Biochemist: The target is a Crinkler effector protein N-terminal domain-containing protein from Peronosporaceae.

Target sequence: MVKLFCAIVGVAGSAFSVRVDESDSVDDLKKAIKEEKMYLFPADKLQLFLAKKDEGRGAWLTEADVNNGVKDTDGLTPLDVAGAPLNLVDLSAEDVRFRVTKEDIMAKKTPVHVLVVVPEGAVGSASETSKMDQVVQEVHEIGMSTQR

Starting minibinder: SEEEEERREEEEELLEAFRLYFRLLELLLRLAKNLRDAEMVYEVANSFHGKWERMEDFYSEEFNERLERLYEEFKRKAKKVIKKFARRERRRRR

Folding the sequences together gives this model.
Amino acid sequence: MVKLFCAIVGVAGSAFSVRVDESDSVDDLKKAIKEEKMYLFPADKLQLFLAKKDEGRGAWLTEADVNNGVKDTDGLTPLDVAGAPLNLVDLSAEDVRFRVTKEDIMAKKTPVHVLVVVPEGAVGSASETSKMDQVVQEVHEIGMSTQR
Amino acid sequence: SEEEEERREEEEELLEAFRLYFRLLELLLRLAKNLRDAEMVYEVANSFHGKWERMEDFYSEEFNERLERLYEEFKRKAKKVIKKFARRERRRRR
Repeated sequence: MVKLFCAIVGVAGSAFSVRVDESDSVDDLKKAIKEEKMYLFPADKLQLFLAKKDEGRGAWLTEADVNNGVKDTDGLTPLDVAGAPLNLVDLSAEDVRFRVTKEDIMAKKTPVHVLVVVPEGAVGSASETSKMDQVVQEVHEIGMSTQR
Repeated sequence: SEEEEERREEEEELLEAFRLYFRLLELLLRLAKNLRDAEMVYEVANSFHGKWERMEDFYSEEFNERLERLYEEFKRKAKKVIKKFARRERRRRR
């Protein structure tokens, strides 16, 4: 079982995690992402990319990279073979092993392993403001502060 | 050891705070009036879970398992509410 951090292309602060077996397929990863995000469209509508610079030869993208400038998938390797096991596409337990400090987490220098392109129209409930938005944001701030 | 007992006590206090946090999210979920409300409440829980997953190595395995169970319980409840509102949205057809 490996923990993969994913982010949504074009949505800052969108990082989330999924737990999969490294022998699972890319298609299984899409299903895990759909389940974790509670998407209402079929999982095969997701397009996944390995979030590793220089077409897989470089470092993992970080949360900061995603928040500050990753607007597209240029220079990234697509994960477009549905039956490919994750451990054969640079997403094995060894490939994704990373030790972080609390300083790294606060600086958002933590890795993102997979970038996700979602179907048009499925992104961005954040464009509407309501009383619920304000209350939810305040509850979120309370949850973050319980870390002390 | 005495250090492990102090850590366990701190983790129990933190877990109780997280139980209250998820209880508040459940109350917000019950107040949701439409699909977007429910999705937004879930996104807060999902964002919290993602941040905690980055910090997992700083806590005991037992703590992490108990917190994961709290999240999964909330996620099941959120899923039911989101599906309910999604059905209402389909009936409204444009």

Structural biologist: Every structure and binding outcome we discuss is computed, not measured.

Biochemist: What does p.Ser47Ala do in the binder's second helix?

Structural biologist: It is predicted to weaken binding. Ser47 has no lasting target contact, and alanine only grazes the target's Val136. Elsewhere, binder Arg54 loses touch with target Ile105, though the contacts don't show why. The starting design remains the baseline.

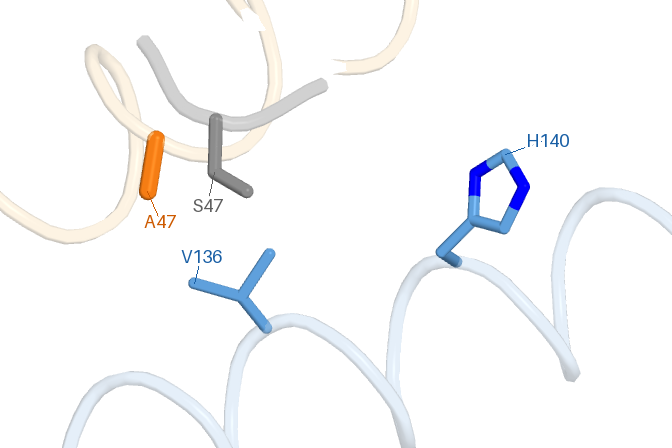
The p.Ser47Ala site with target Val136 and His140, showing the old side chain in gray, the new one in orange and target residues in blue. Only one of the repeated predictions is pictured each time, with dashes for its possible hydrogen bonds; the description keeps to bonds found in a majority of the models.

Biochemist: And p.Arg54Tyr, in the same helix?

Structural biologist: The modelled interface improves, and this becomes the baseline. Arginine lies against the target's Phe5, Ile105 and Thr110, forms a salt bridge with Glu63 and hydrogen-bonds to the Pro111 backbone. Tyrosine gives up the salt bridge but keeps the rest, while also nestling against Glu63, Phe98 and Pro111. A ring with a polar tip probably suits this largely hydrophobic site better than a flexible, charged chain.

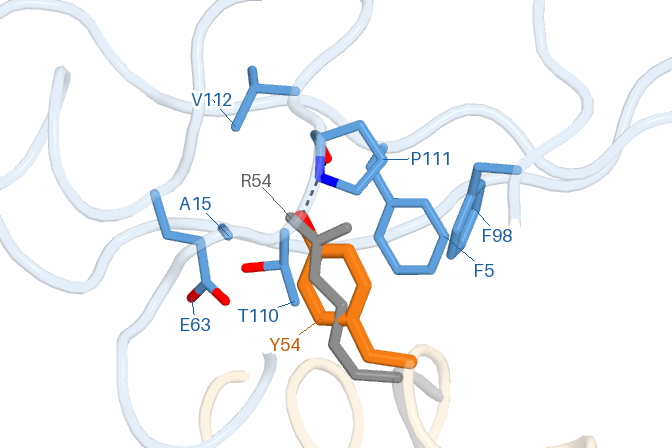
The p.Arg54Tyr mutation with target Phe5, Glu63, Phe98, Thr110 and Pro111 among its neighbours.

Biochemist: What about removing a charge from helix 2 with p.Glu39Gln?

Structural biologist: Predicted binding is essentially unchanged, so the baseline stays. Either side chain merely brushes the target's Leu40, and the charge has no partner there to lose.

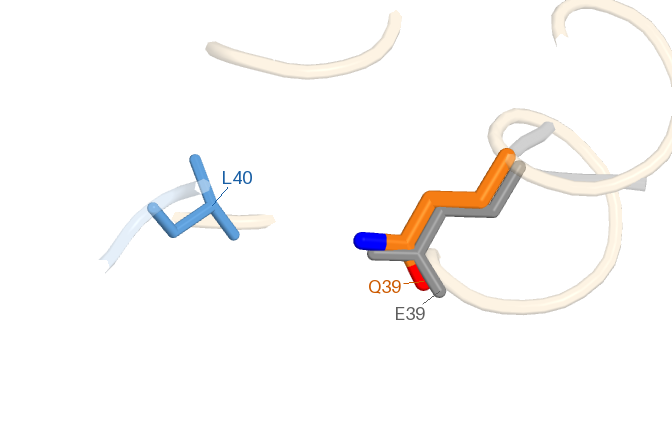
The p.Glu39Gln mutation beside target Leu40.

Biochemist: How does p.Leu24His in helix 1 fare together with p.Phe58Trp in helix 2?

Structural biologist: The pair is predicted to be harmless, but offers no gain and isn't kept. Histidine loses leucine's contact with target Val139, while tryptophan rests on the same Thr101, Lys102 and Ile105 as phenylalanine. The salt bridge from binder Glu43 to target Lys37 also goes. Position 58 seems to have room for a larger ring, though opposing effects could cancel.

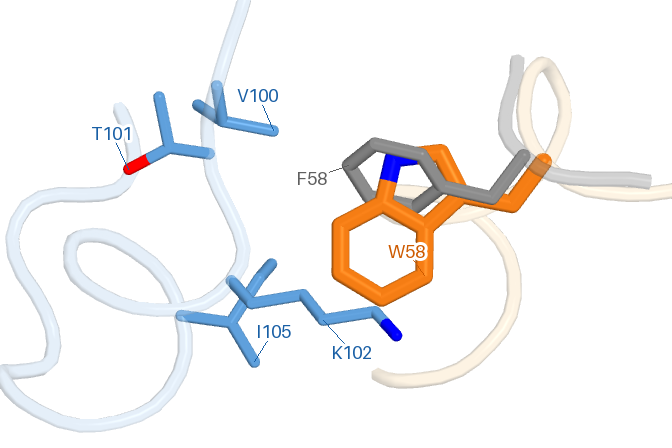
The p.Phe58Trp mutation with target Val100, Thr101, Lys102 and Ile105.

Biochemist: What happens with a different ring at 54, p.Tyr54His?

Structural biologist: This mutant is a far poorer predicted binder, so tyrosine stays. Histidine still meets the target's Phe5, Ile105 and Thr110, but loses Glu63, Phe98 and Pro111, including the backbone hydrogen bond. It is probably too short to span the site.

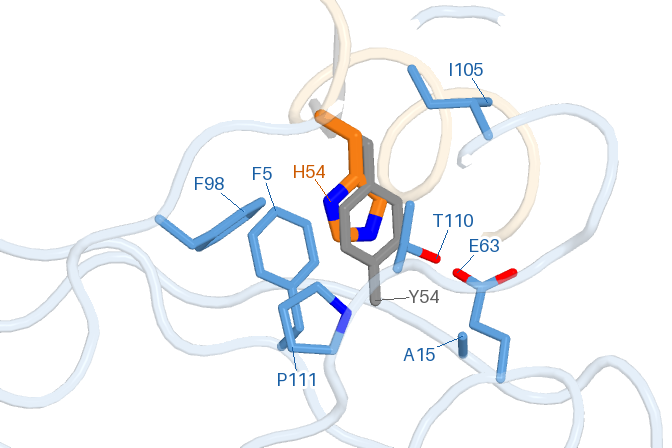
The p.Tyr54His mutation with target residues including Phe5, Glu63, Phe98 and Pro111.

Biochemist: And p.Leu24Ala with p.Leu28Lys, both in helix 1?

Structural biologist: Binding is predicted to stay about level, and neither is adopted. Both leucines touch target Val139, with Leu28 also reaching Val135. In the mutant the binder shifts: Ala24 meets Val139 and Ile142, while Lys28 lies against Ile142 and forms a salt bridge with Glu138. Other contacts come and go, suggesting that this face can trade one arrangement for another.

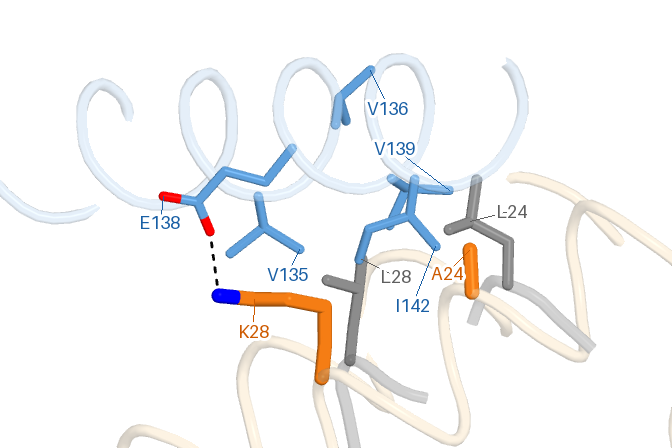
The p.Leu24Ala and p.Leu28Lys mutations with target Val135, Val136, Glu138, Val139 and Ile142.

Biochemist: What does reversing a charge in helix 2, p.Glu43Arg, do?

Structural biologist: It is predicted to be harmless, with no gain to carry forward. Glutamate's salt bridge to target Lys37 disappears, and arginine finds no stable partner. That bridge apparently contributes little.

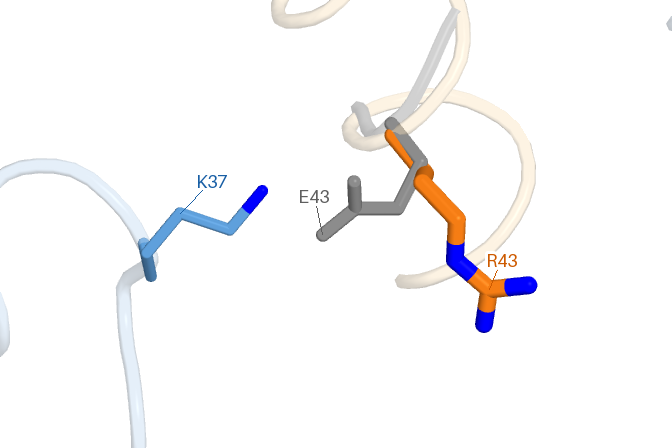
The p.Glu43Arg mutation near target Lys37.

Biochemist: How about p.Gly50Leu with p.Glu56Trp, also in helix 2?

Structural biologist: Together they are predicted to bind worse, so the baseline holds. Leucine presses against the target's Phe5, Ala15 and Phe16, which glycine only skims. Tryptophan leans on target Arg19 but gives up glutamate's salt bridges to Lys3 and Arg19. Lost charge pairing could be the cost, as could crowding at 50; this mutant can't separate them.

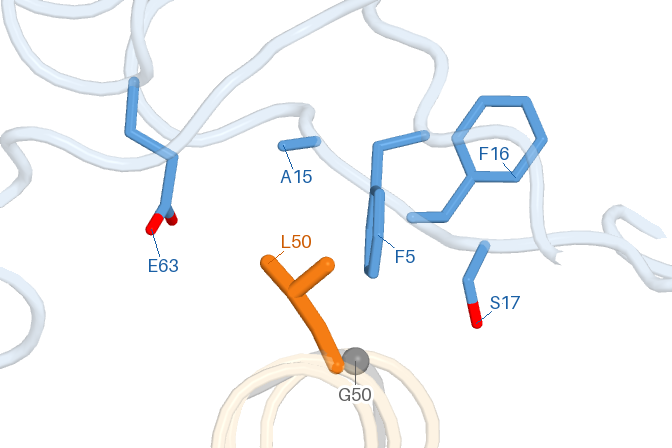
The p.Gly50Leu mutation with target Phe5, Ala15, Phe16, Ser17 and Glu63.

Biochemist: And p.Val41Met with p.Tyr54Ile, along that same helix?

Structural biologist: The modelled interface deteriorates sharply, and both are dropped. Methionine loses valine's faint contact with target Met132 and Val136. Isoleucine, like histidine, keeps only Phe5, Ile105 and Thr110, and binder Glu53 loses its salt bridge to target Lys3. The resemblance to the histidine mutant points toward position 54, although methionine may contribute.

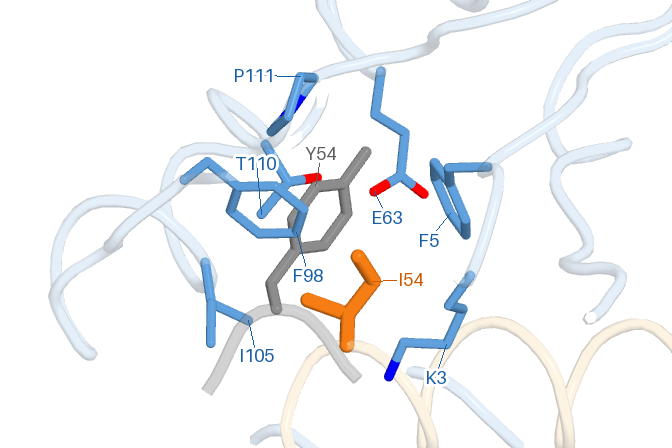
The p.Tyr54Ile mutation with target residues including Lys3, Phe5, Ile105 and Thr110.

Biochemist: What comes of p.Asn46Tyr, midway along helix 2?

Structural biologist: It is predicted to be very harmful and isn't kept. Asparagine hydrogen-bonds to the target's Glu36 and Lys37. Tyrosine bonds to Lys37 and lies against it, but loses Glu36, and binder Leu35 parts from target Leu40. A compact amide seems to fit where a bulky ring disturbs the surroundings.

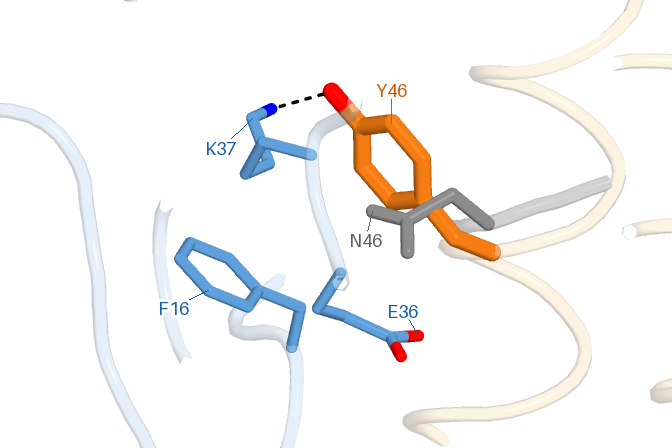
The p.Asn46Tyr mutation with target Phe16, Glu36 and Lys37.

Biochemist: What if position 54 loses just its hydroxyl, in p.Tyr54Phe?

Structural biologist: That is predicted to weaken binding greatly, so the baseline keeps tyrosine. Phenylalanine retains the target's Phe5, Phe98, Ile105, Thr110 and Pro111, but loses the Glu63 contact and the hydrogen bond to the Pro111 backbone. The hydroxyl therefore looks crucial. Arginine makes that bond too, so tyrosine's advantage probably lies in combining it with broad ring contact.

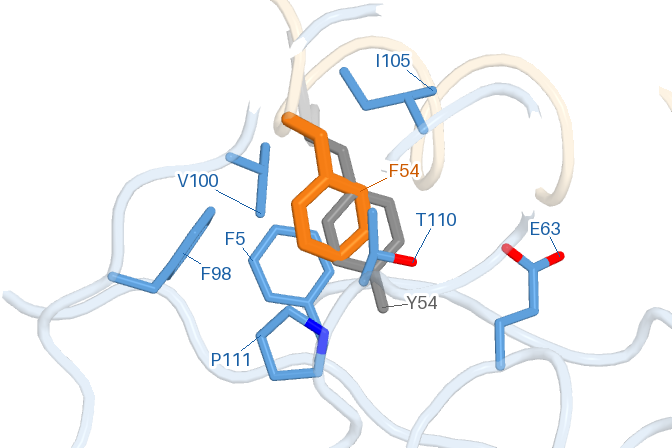
The p.Tyr54Phe mutation with target residues including Phe5, Glu63, Phe98 and Pro111.

Biochemist: How do p.Leu31Trp in helix 1 and p.Lys75Leu in helix 3 do together?

Structural biologist: They make a much poorer predicted binder, and neither stays. Leu31 only grazes target Met132, and tryptophan makes no lasting contact. Lys75 forms a salt bridge with target Glu36 and lies along Met38, whereas leucine loses the bridge and hardly reaches Met38. That is a plausible cause, but the tryptophan's share is unknown.

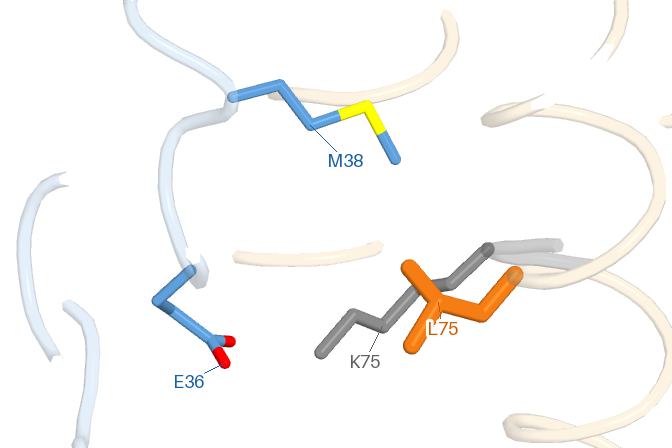
The p.Lys75Leu mutation with target Glu36 and Met38.

Biochemist: And p.Lys75Arg on its own?

Structural biologist: The prediction hardly moves, so lysine remains. Arginine keeps the contact with target Met38 and replaces the salt bridge with hydrogen bonds to the backbone of Glu35 and Glu36. Either long, basic side chain seems able to cover the methionine while reaching a polar partner.

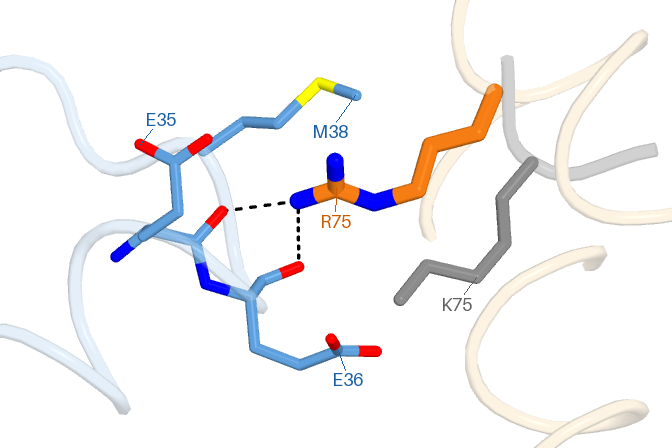
The p.Lys75Arg mutation with target Glu35, Glu36 and Met38.

Biochemist: What about p.Ala17Glu in helix 1 with p.Lys79Arg in helix 3?

Structural biologist: The pair is predicted to strengthen binding, and both join the baseline. Alanine has no regular target contact, while glutamate forms a salt bridge with the target's C-terminal Arg148. Arg79 preserves lysine's salt bridge to target Glu35 and its contact with Met38. Binder Phe48 also gains target Met144, and binder Lys51 hydrogen-bonds to the backbone of Met144 and Thr146 and no longer sits near the like-charged Lys108. Better engagement of the target's tail may explain the gain, but neither mutation is tested alone.

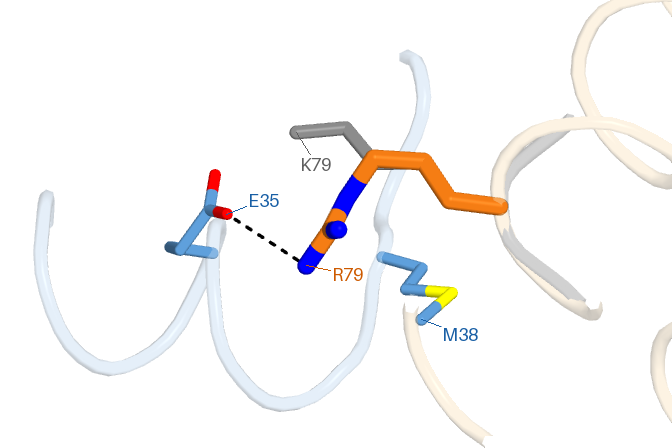
The p.Lys79Arg mutation with target Glu35 and Met38.

Biochemist: And p.Tyr21Phe in helix 1 with p.Asp57Gln in helix 2?

Structural biologist: This mutant is predicted to bind worse and is set aside. Phenylalanine still rests on target Val139 and Gly143, but lacks tyrosine's hydrogen bond to the Val139 backbone. Asp57 has no settled contact, and glutamine just brushes target Phe98 and Val100. Binder Lys51 also loses its bonds to Met144 and Thr146. The missing hydroxyl may loosen this region, though glutamine can't be ruled out.

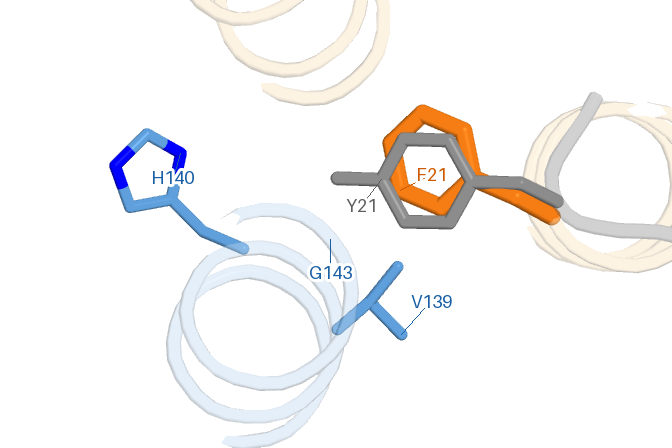
The p.Tyr21Phe mutation with target Val139, His140 and Gly143.

Biochemist: Which design comes out best overall?

Structural biologist: The one carrying p.Ala17Glu, p.Arg54Tyr and p.Lys79Arg. It is a far better predicted binder than the start, with a confidently modelled interface.

Final sequence: SEEEEERREEEEELLEEFRLYFRLLELLLRLAKNLRDAEMVYEVANSFHGKWEYMEDFYSEEFNERLERLYEEFKRKARKVIKKFARRERRRRR

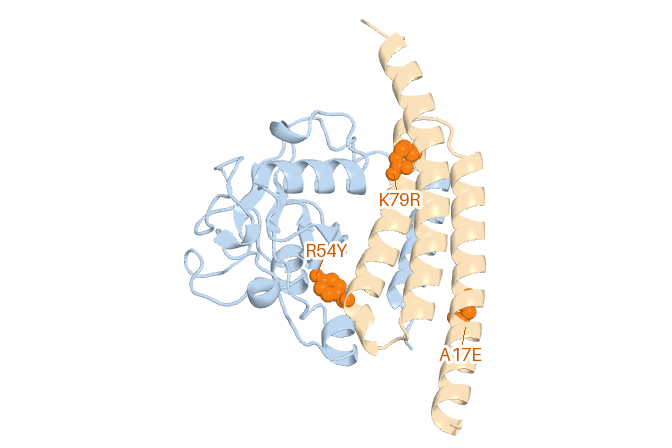
The whole final complex, with the target in pale blue, the binder in pale orange and side chains that differ from the start as orange spheres.

Biochemist: What does this target want from a binder?

Structural biologist: Most clearly, the predictions favor tyrosine at binder position 54, reaching across the target's Phe5, Phe98 and Ile105 and hydrogen-bonding to the Pro111 backbone. They also favor a compact amide at 46 for target Glu36 and Lys37.

With less certainty, they favor long, basic side chains at binder 75 and 79 over the target's Glu35, Glu36 and Met38, and glutamate at 56 facing Lys3 and Arg19, where binder Glu53 also pairs. Binder 58 accommodates an aromatic ring against target Ile105, while glutamate at 17 and tyrosine at 21 suit the target's C-terminal region. Binder positions 24, 28, 39 and 43 look tolerant.

The predictions argue against alanine at 47, a bulky ring at 46, and shortening residue 54 or removing its hydroxyl. More broadly, they discourage trading a hydrogen bond or salt bridge at the anchoring positions for hydrophobic contact alone.